# Reshaping a minibinder against a bacterial NAD(P)-binding domain

The target, from a bacterial NAD(P)-binding domain-containing protein: MDVGFVGLGNMGFPMAARLRAAGHRVVVYDTRPGVVGRAVEAGAERADSVREVADRVPTVLASLPTPQASEAVTAEVAGGTLVQRFVDLSTVGSQAAQRNSALLAERGIAALDSPVSGGVHGAE

The starting minibinder, 74 residues long: SYMTQEVEEIEIDGRRGYRVRIYDEDGNILLEVDFYKDEETGEPVIVKERNSKIDEELIYLLMFPVITYRDRNQ

Structure prediction before any mutation:
């Protein structure tokens, strides 16, 4: 598979690394060049912006620390030329998630809000 | 289109497993998958699936973050 991964923090880096170890092509971006360099050493491909990721792969995953980061990334993904699906692994709240999905829908990009931490444990 | 995910921890044959459900905008279930992590390979192993129209590649991509999150939070 060809996938993009935006956000290489404590959760994002190991997720991107696991996808790469499974033999998938992974195009990565983070605002921090050091963490991008480490991902490239593990076999990922560098992108220099979110827009570049969205221009190079059909599926983009994101793991981001704040709703503001999620909205900024979503706006750039919405301008991408190859992207068809956006999976936001971030926990950003329903208002931000709804705004993000509406923007992506205008571009024909399928959106999945996929918070991995908020399932059974968060619902209580 | 807009989809949302729920994750539930379940027991599969005495071991930790997971149930992922995907819903459409209207609340209809598009996918329910039960899986566990193969401890030798780290790969997800599906034991049960009900899938109306979710792409196999997307199903695969949804299971990795669940496994990764649990590994990091043990």
């Amino acid at each position: 598979m060809d996938v993009g991964f935006v956000g290489l923090g404590n959760m994002g880096f190991p997720m991107a690394a696991r996808l790469r170890a499974a033999g998938h092509r992974v195009v990565v971006y983070d605002t921090r060049p050091g963490v991008v360099g480490r991902a490239v050493e593990a076999g990922a491909e560098r992108a220099d912006s979110v827009r570049e990721v969205a221009d190079r792969v059909p599926t983009v995953l994101a793991s981001l620390p704040t709703p503001q980061a999620s909205e900024a990334v979503t706006a750039e993904v919405a301008g991408g030329t190859l992207v068809q699906r956006f999976v936001d692994l971030s926990t950003v709240g329903s208002q931000a998630a709804q705004r993000n999905s509406a923007l992506l829908a205008e571009r024909g990009i399928a959106a999945l809000d996929s918070p991995v931490s908020g399932g059974v444990h968060g619902a209580e | 289109s807009y989809m949302t995910q729920e994750v539930e921890e379940i027991e599969i044959d005495g071991r930790r497993g997971y149930r992922v459900r995907i819903y459409d905008e209207d609340g209809n279930i598009l996918l329910e998958v039960d899986f566990y992590k193969d401890e030798e390979t780290g790969e997800p192993v599906i034991v049960k699936e009900r899938n109306s129209k979710i792409d196999e590649e997307l199903i695969y991509l949804l299971m990795f973050p669940v496994i990764t999150y649990r590994d990091r939070n043990q």

The site has two parts. The binder's first strand pairs with a target strand at Ala111 and Asp113. The binder's helix lies across a largely hydrophobic surface that includes target Met1, Met11, Met15, Leu19 and Leu89, with Arg18 and Arg85 at the margins.

Every structure and outcome here is computed from models of the interface, not measured. Each candidate adds swaps to the reference, the best design so far, and is compared with it.

## The helix against the hydrophobic surface

Candidate 1 carries p.Phe64Tyr and p.Arg70Leu, and its predicted binding strength holds steady. Binder Tyr64 lies against target Arg18, Leu19 and Ala22 just as phenylalanine does, so the hydroxyl adds no evident benefit. Position 70 has no lasting contact either way. Neither swap is kept.

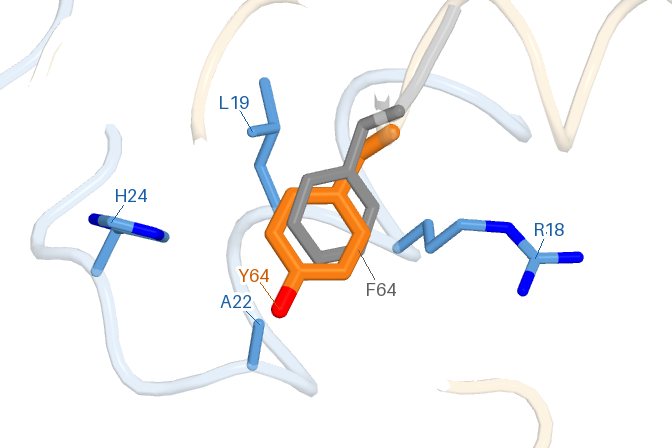
The p.Phe64Tyr swap near target Arg18, Leu19 and Ala22, with the old side chain gray, the new one orange and target residues blue. Each close-up shows one of several predicted models, with close polar atoms joined by dashes; some don't hold up in repeat predictions, and the text doesn't count them.

Candidate 2 brings p.Leu58Phe and p.Arg70Asn, and the computed verdict is neutral for binding. Binder Leu58 only grazes target Val87 and Leu112, whereas phenylalanine reaches both, plus Thr59 and Arg85. Position 70 stays disengaged. Losing the salt bridge from binder Glu57 to target Arg85 may offset the extra packing. The reference stands.

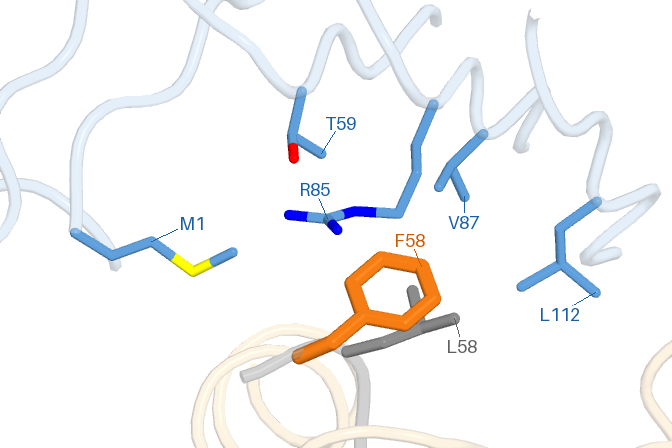
The p.Leu58Phe swap near target Thr59, Arg85, Val87 and Leu112.

The short version for candidate 3, p.Leu61Val with p.Thr68Asp: no change expected. Binder Val61 gives up target Val3 but meets the target's own Leu61. Binder Asp68 turns a hydrogen bond with target Arg18 into a salt bridge, while losing Pro14. These look like even trades, and neither is adopted.

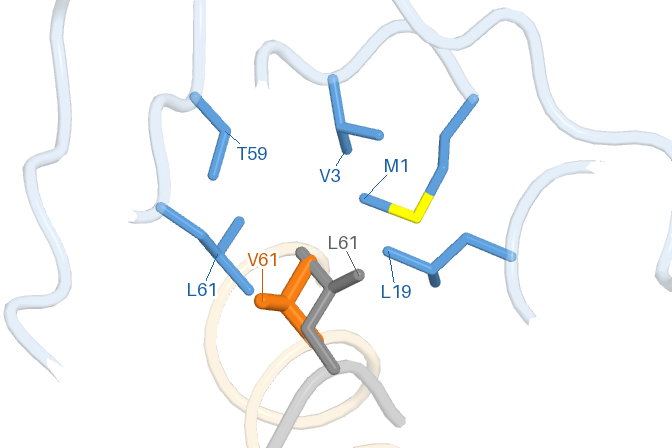
The p.Leu61Val swap near target Met1, Val3, Thr59 and Leu61.

For candidate 4, with p.Leu61Ile and p.Arg72Val, predicted binding strength grows. Binder Ile61 keeps target Met1 and Val3 and exchanges Thr59 for Leu19, His24 and Leu61. Binder Val72 forfeits arginine's hydrogen bond to the target Asn10 backbone but still covers Met11 and Pro14. Branched hydrophobic side chains plausibly suit these nonpolar patches, though their contributions cannot be separated. This becomes the reference.

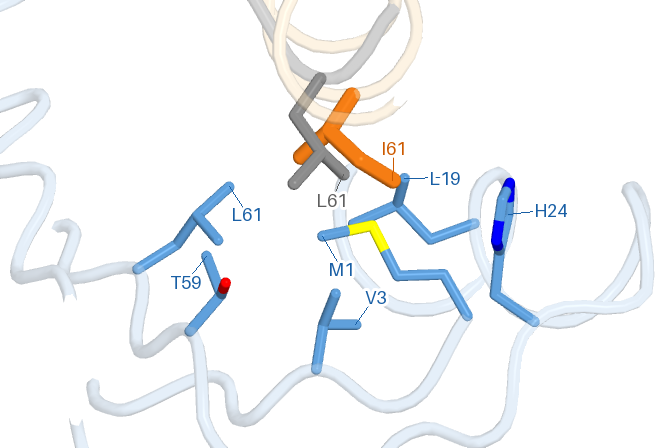
The p.Leu61Ile swap near target Met1, Val3, Leu19, His24 and Leu61.

Candidate 5 brings p.Tyr60His and p.Pro65Ala, and the computed verdict is stabilizing for binding. Neither residue at binder position 60 holds the target here, and Ala65 meets target Met15 and Leu89 as proline does. Alanine restores a backbone hydrogen-bond donor, which may let the helix settle: binder Phe64 now reaches target Met15, and Thr68 reaches Met11. Both swaps enter the reference.

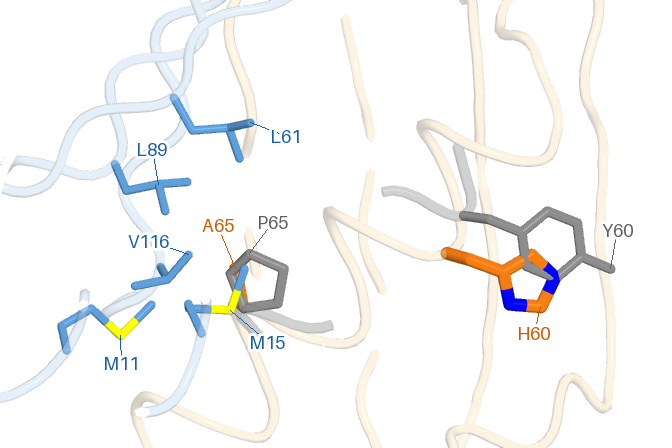
The p.Pro65Ala and p.Tyr60His swaps, with target Met11, Met15 and Leu89.

## The paired strand and the helix's C-terminal turns

The short version for candidate 6, p.Val7Arg with p.Thr68Trp: much weaker binding expected. Binder Arg7 rests against target Pro115, but the backbone hydrogen bond from position 7 to target Gly119 disappears. Binder Trp68 loses threonine's contact with target Met15 and its hydrogen bond to Arg18. The binder also sits differently, perhaps to accommodate the bulk. Both swaps are dropped.

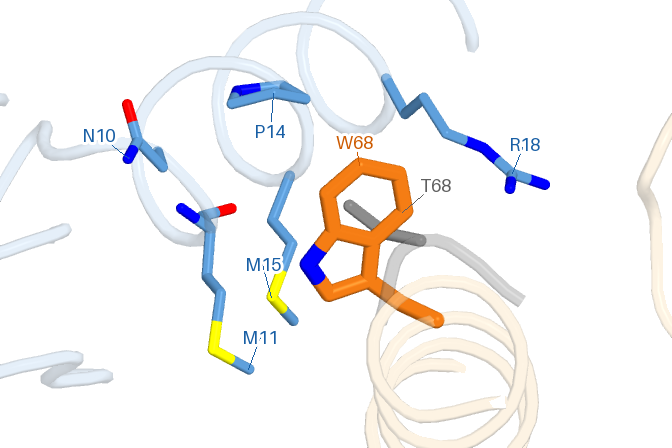
The p.Thr68Trp swap near target Met11, Pro14, Met15 and Arg18.

For candidate 7, with p.Thr68Trp and p.Tyr69Ile, predicted binding strength shrinks sharply. Binder Trp68 covers target Met11, Pro14, Met15 and Arg18, without the hydrogen bond. Binder Ile69 cannot match tyrosine's reach to target Ser117 or its hydrogen bond to His121. The binder moves again, and its strand loses the pairing with target Ala111. Displacement in both tryptophan candidates suggests limited room at position 68. The reference stands.

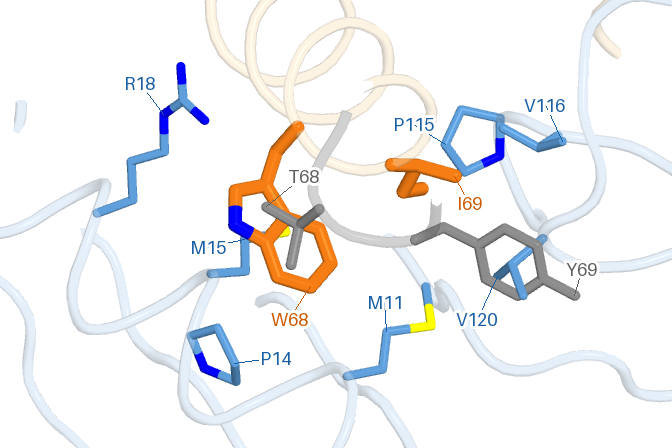
The p.Thr68Trp and p.Tyr69Ile swaps near target Met11, Pro14, Met15, Arg18 and Val116.

Candidate 8 brings p.Gln5Thr and p.Tyr69Leu, and the computed verdict is strongly destabilizing for binding. Binder Thr5 keeps the backbone pairing with target Asp113 but lacks glutamine's hydrogen bonds to Ser114 and the Pro115 backbone. Binder Leu69 retains target Met11 and Val116 while losing Ser117 and His121. Both side chains seem too short for their former polar partners, and neither is kept.

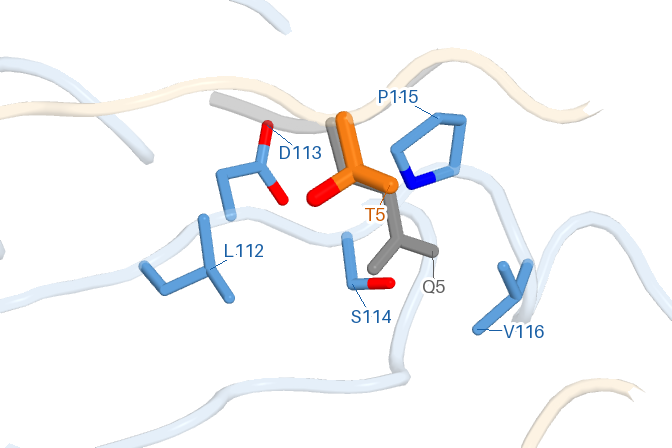
The p.Gln5Thr swap near target Asp113, Ser114 and Pro115.

The short version for candidate 9, p.Ser1Gln with p.Val7Ile: weaker binding expected. Binder Gln1 preserves the backbone bond to target Ala111. Binder Ile7 touches target Val116, but the backbone bond to Gly119 is gone, as with arginine. A larger side chain may hold the strand away from this loop. The reference is unchanged.

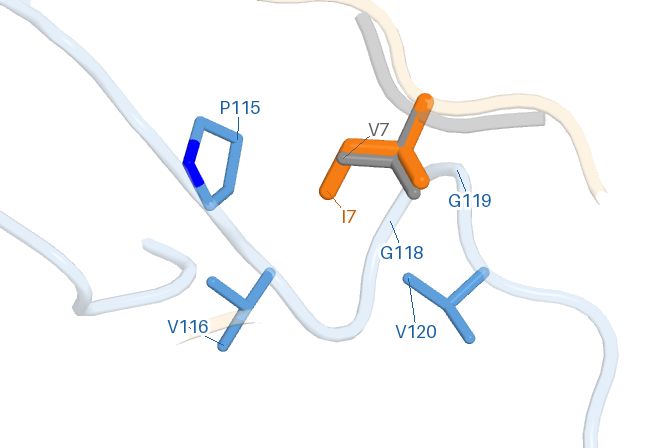
The p.Val7Ile swap near target Pro115, Val116 and Gly119.

For candidate 10, with p.Met3Leu and p.Arg70Phe, predicted binding strength falls steeply. Binder Leu3 still pairs with target Ala111 and Asp113 but loses methionine's contact with Leu112. In this reference, binder Arg70 hydrogen-bonds to the target Val116 backbone and touches Val120, while phenylalanine merely brushes Val116. Either loss could matter, and both swaps are discarded.

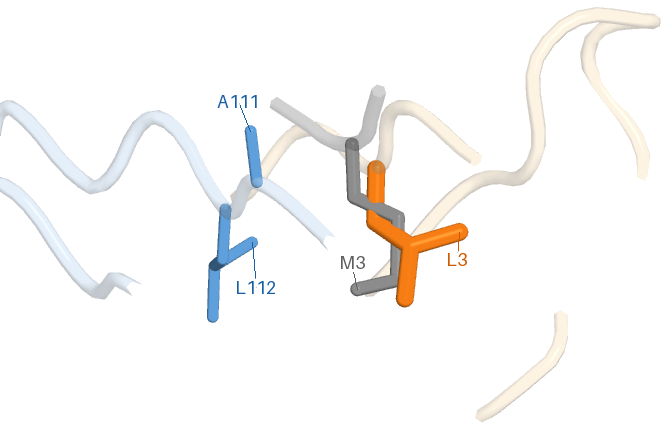
The p.Met3Leu swap near target Ala111 and Leu112.

## The middle of the helix and its neighbours

Candidate 11 brings p.Phe64Leu and p.Ala65Leu, and the computed verdict is stabilizing for binding. Binder Leu64 keeps target Arg18 and Leu19 but releases Met15 and Ala22. Binder Leu65 adds target Leu19 to alanine's Met15 and Leu89. Moving bulk from position 64 to 65 may fill this hydrophobic hollow better, even though binder Thr68 loses its hydrogen bond to target Arg18. This becomes the reference.

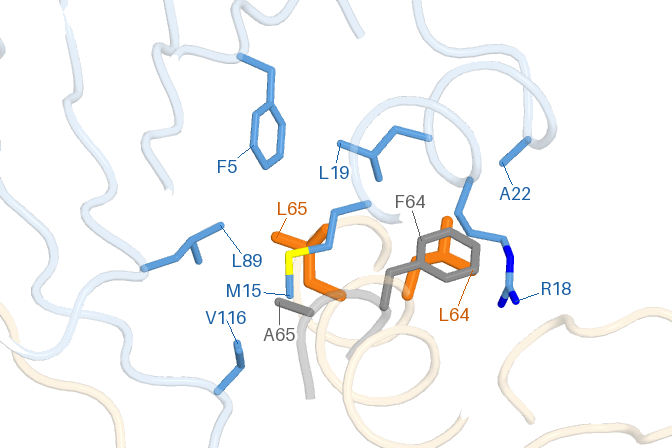
The p.Ala65Leu and p.Phe64Leu swaps near target Met15, Arg18, Leu19 and Leu89.

The short version for candidate 12, p.Ser1Ile with p.Leu58Tyr: much weaker binding expected. Binder Ile1 keeps the backbone bond to target Ala111, and binder Tyr58 adds target Val87 to leucine's contact with Arg85. The contacts do not explain the drop. Neither swap is kept.

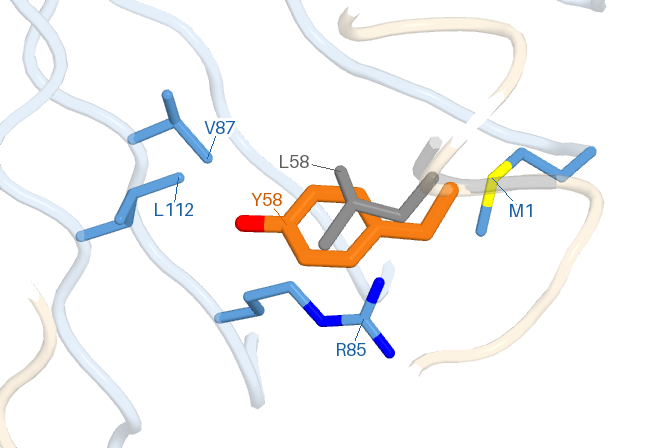
The p.Leu58Tyr swap near target Arg85, Val87 and Leu112.

For candidate 13, with p.Glu57Phe and p.Leu65Ile, predicted binding strength shrinks. Binder Phe57 touches target His24 as well as Met1, while binder Ile61 loses both, so the ring may be displacing its neighbour. Binder Ile65 trades target Leu19 for Leu61 and Val116, and its branching near the backbone generally suits a helix less well. The reference stands.

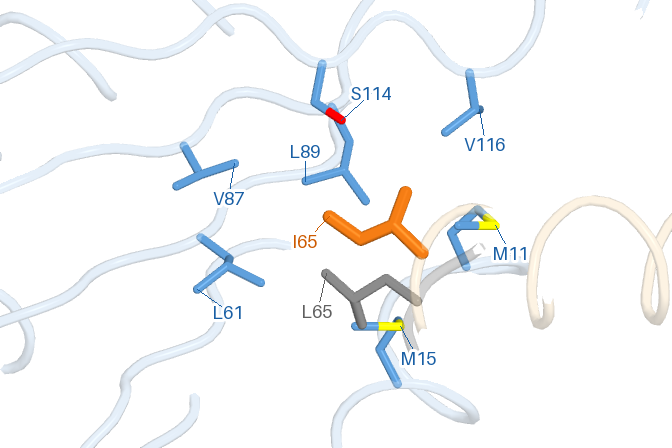
The p.Leu65Ile swap near target Met15, Leu61, Leu89 and Val116.

Candidate 14 brings p.Met3Phe and p.Leu58Ala, and the computed verdict is destabilizing for binding. Binder Phe3 preserves the strand pairing and the contact with target Leu112. Binder Ala58 no longer reaches target Arg85, and binder Leu62 loses target Leu112, suggesting looser packing at this end of the helix. Both swaps are dropped.

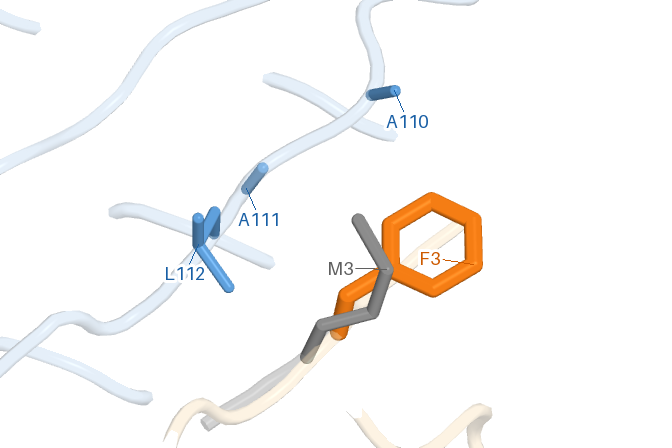
The p.Met3Phe swap near target Ala110, Ala111 and Leu112.

## Along the flanks of the helix

The short version for candidate 15, p.Val7Leu with p.Tyr69Pro: much weaker binding expected. Binder position 7 only skims the target with either side chain. Binder Pro69 loses tyrosine's hold on target Met11, Val116 and Ser117, and binder Thr68 lets go of target Pro14 and Met15. Proline probably distorts this turn of the helix. The reference is unchanged.

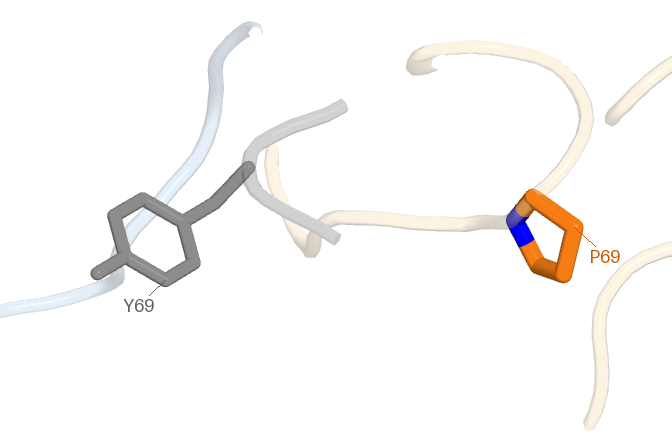
The p.Tyr69Pro swap, with the old binder overlaid on the new pose and no target residue close enough to draw.

For candidate 16, with p.Leu58Ala and p.Leu62Asn, predicted binding strength falls steeply. Binder Ala58 again loses target Arg85, and binder Asn62 abandons target Leu112, only grazing Ser114. The binder changes position, plausibly because a small residue and a polar one cannot replace the leucines' packing. Neither swap is kept.

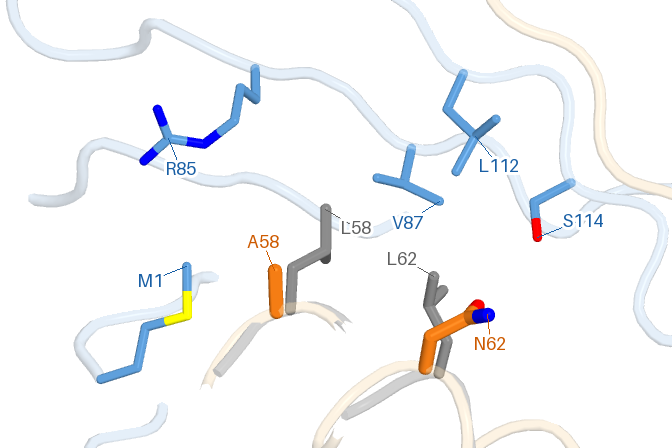
The p.Leu62Asn and p.Leu58Ala swaps near target Arg85, Val87, Leu112 and Ser114.

Candidate 17 brings p.Glu57Ser and p.Arg70Phe, and the computed verdict is neutral for binding. Binder Ser57 touches target Met1 as glutamate does. Binder Arg70 only brushes target Ser117 in this reference, so phenylalanine, which makes no lasting contact, has little to forfeit. That may explain the contrast with candidate 10, although p.Met3Leu could equally account for it. The reference stands.

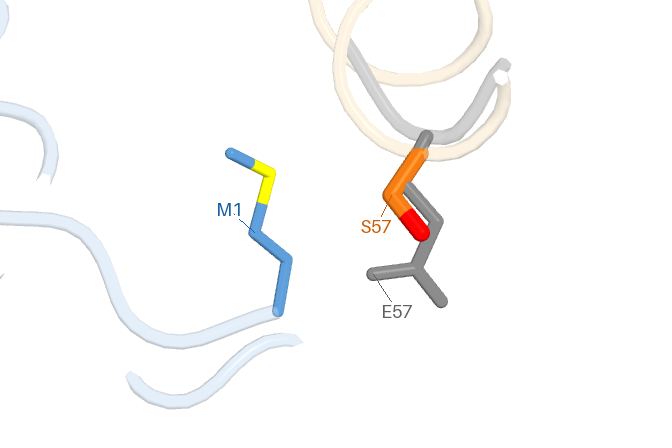
The p.Glu57Ser swap near target Met1.

## What this target wants from a binder

The best design is candidate 11: SYMTQEVEEIEIDGRRGYRVRIYDEDGNILLEVDFYKDEETGEPVIVKERNSKIDEELIHILMLLVITYRDVNQ

It differs from the start by p.Tyr60His, p.Leu61Ile, p.Phe64Leu, p.Pro65Leu and p.Arg72Val. Its interface is modelled with confidence, and its predicted binding is far stronger than the starting design's.

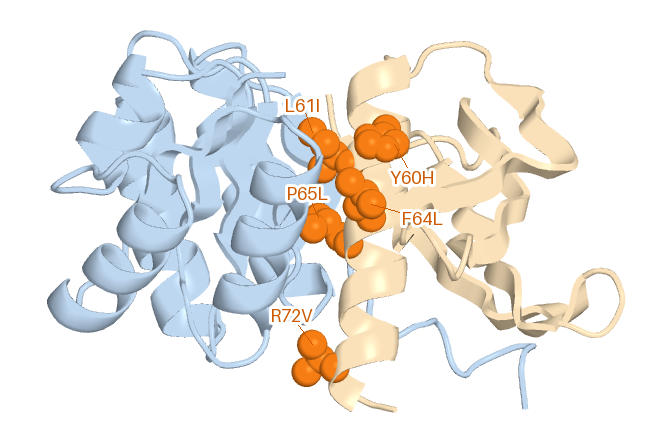
The whole final complex, with the target pale blue, the binder pale orange and the side chains that differ from the start as orange spheres.

Because the swaps come in pairs, lessons about single positions remain inferences. The predictions favor a binder strand paired with target Ala111 and Asp113, with binder Met3 against target Leu112 and binder Gln5 hydrogen-bonded to target Ser114.

On the binder's helix, they favor aliphatic side chains: Ile61, Leu64 and Leu65 around target Leu19, Leu62 against target Leu112, Leu58 beside target Arg85, and Val72 over target Met11 and Pro14. Binder position 68 suits a compact residue such as threonine, and position 69 a tyrosine spanning target Met11, Val116 and Ser117. Binder Asp71 supplies a salt bridge to target Arg18, while positions 57 and 70 tolerate some substitutions.

The predictions discourage tryptophan at binder position 68, proline at 65 or 69, replacing Tyr69 with an aliphatic residue, enlarging Val7, and putting alanine at 58 or a polar residue at 62.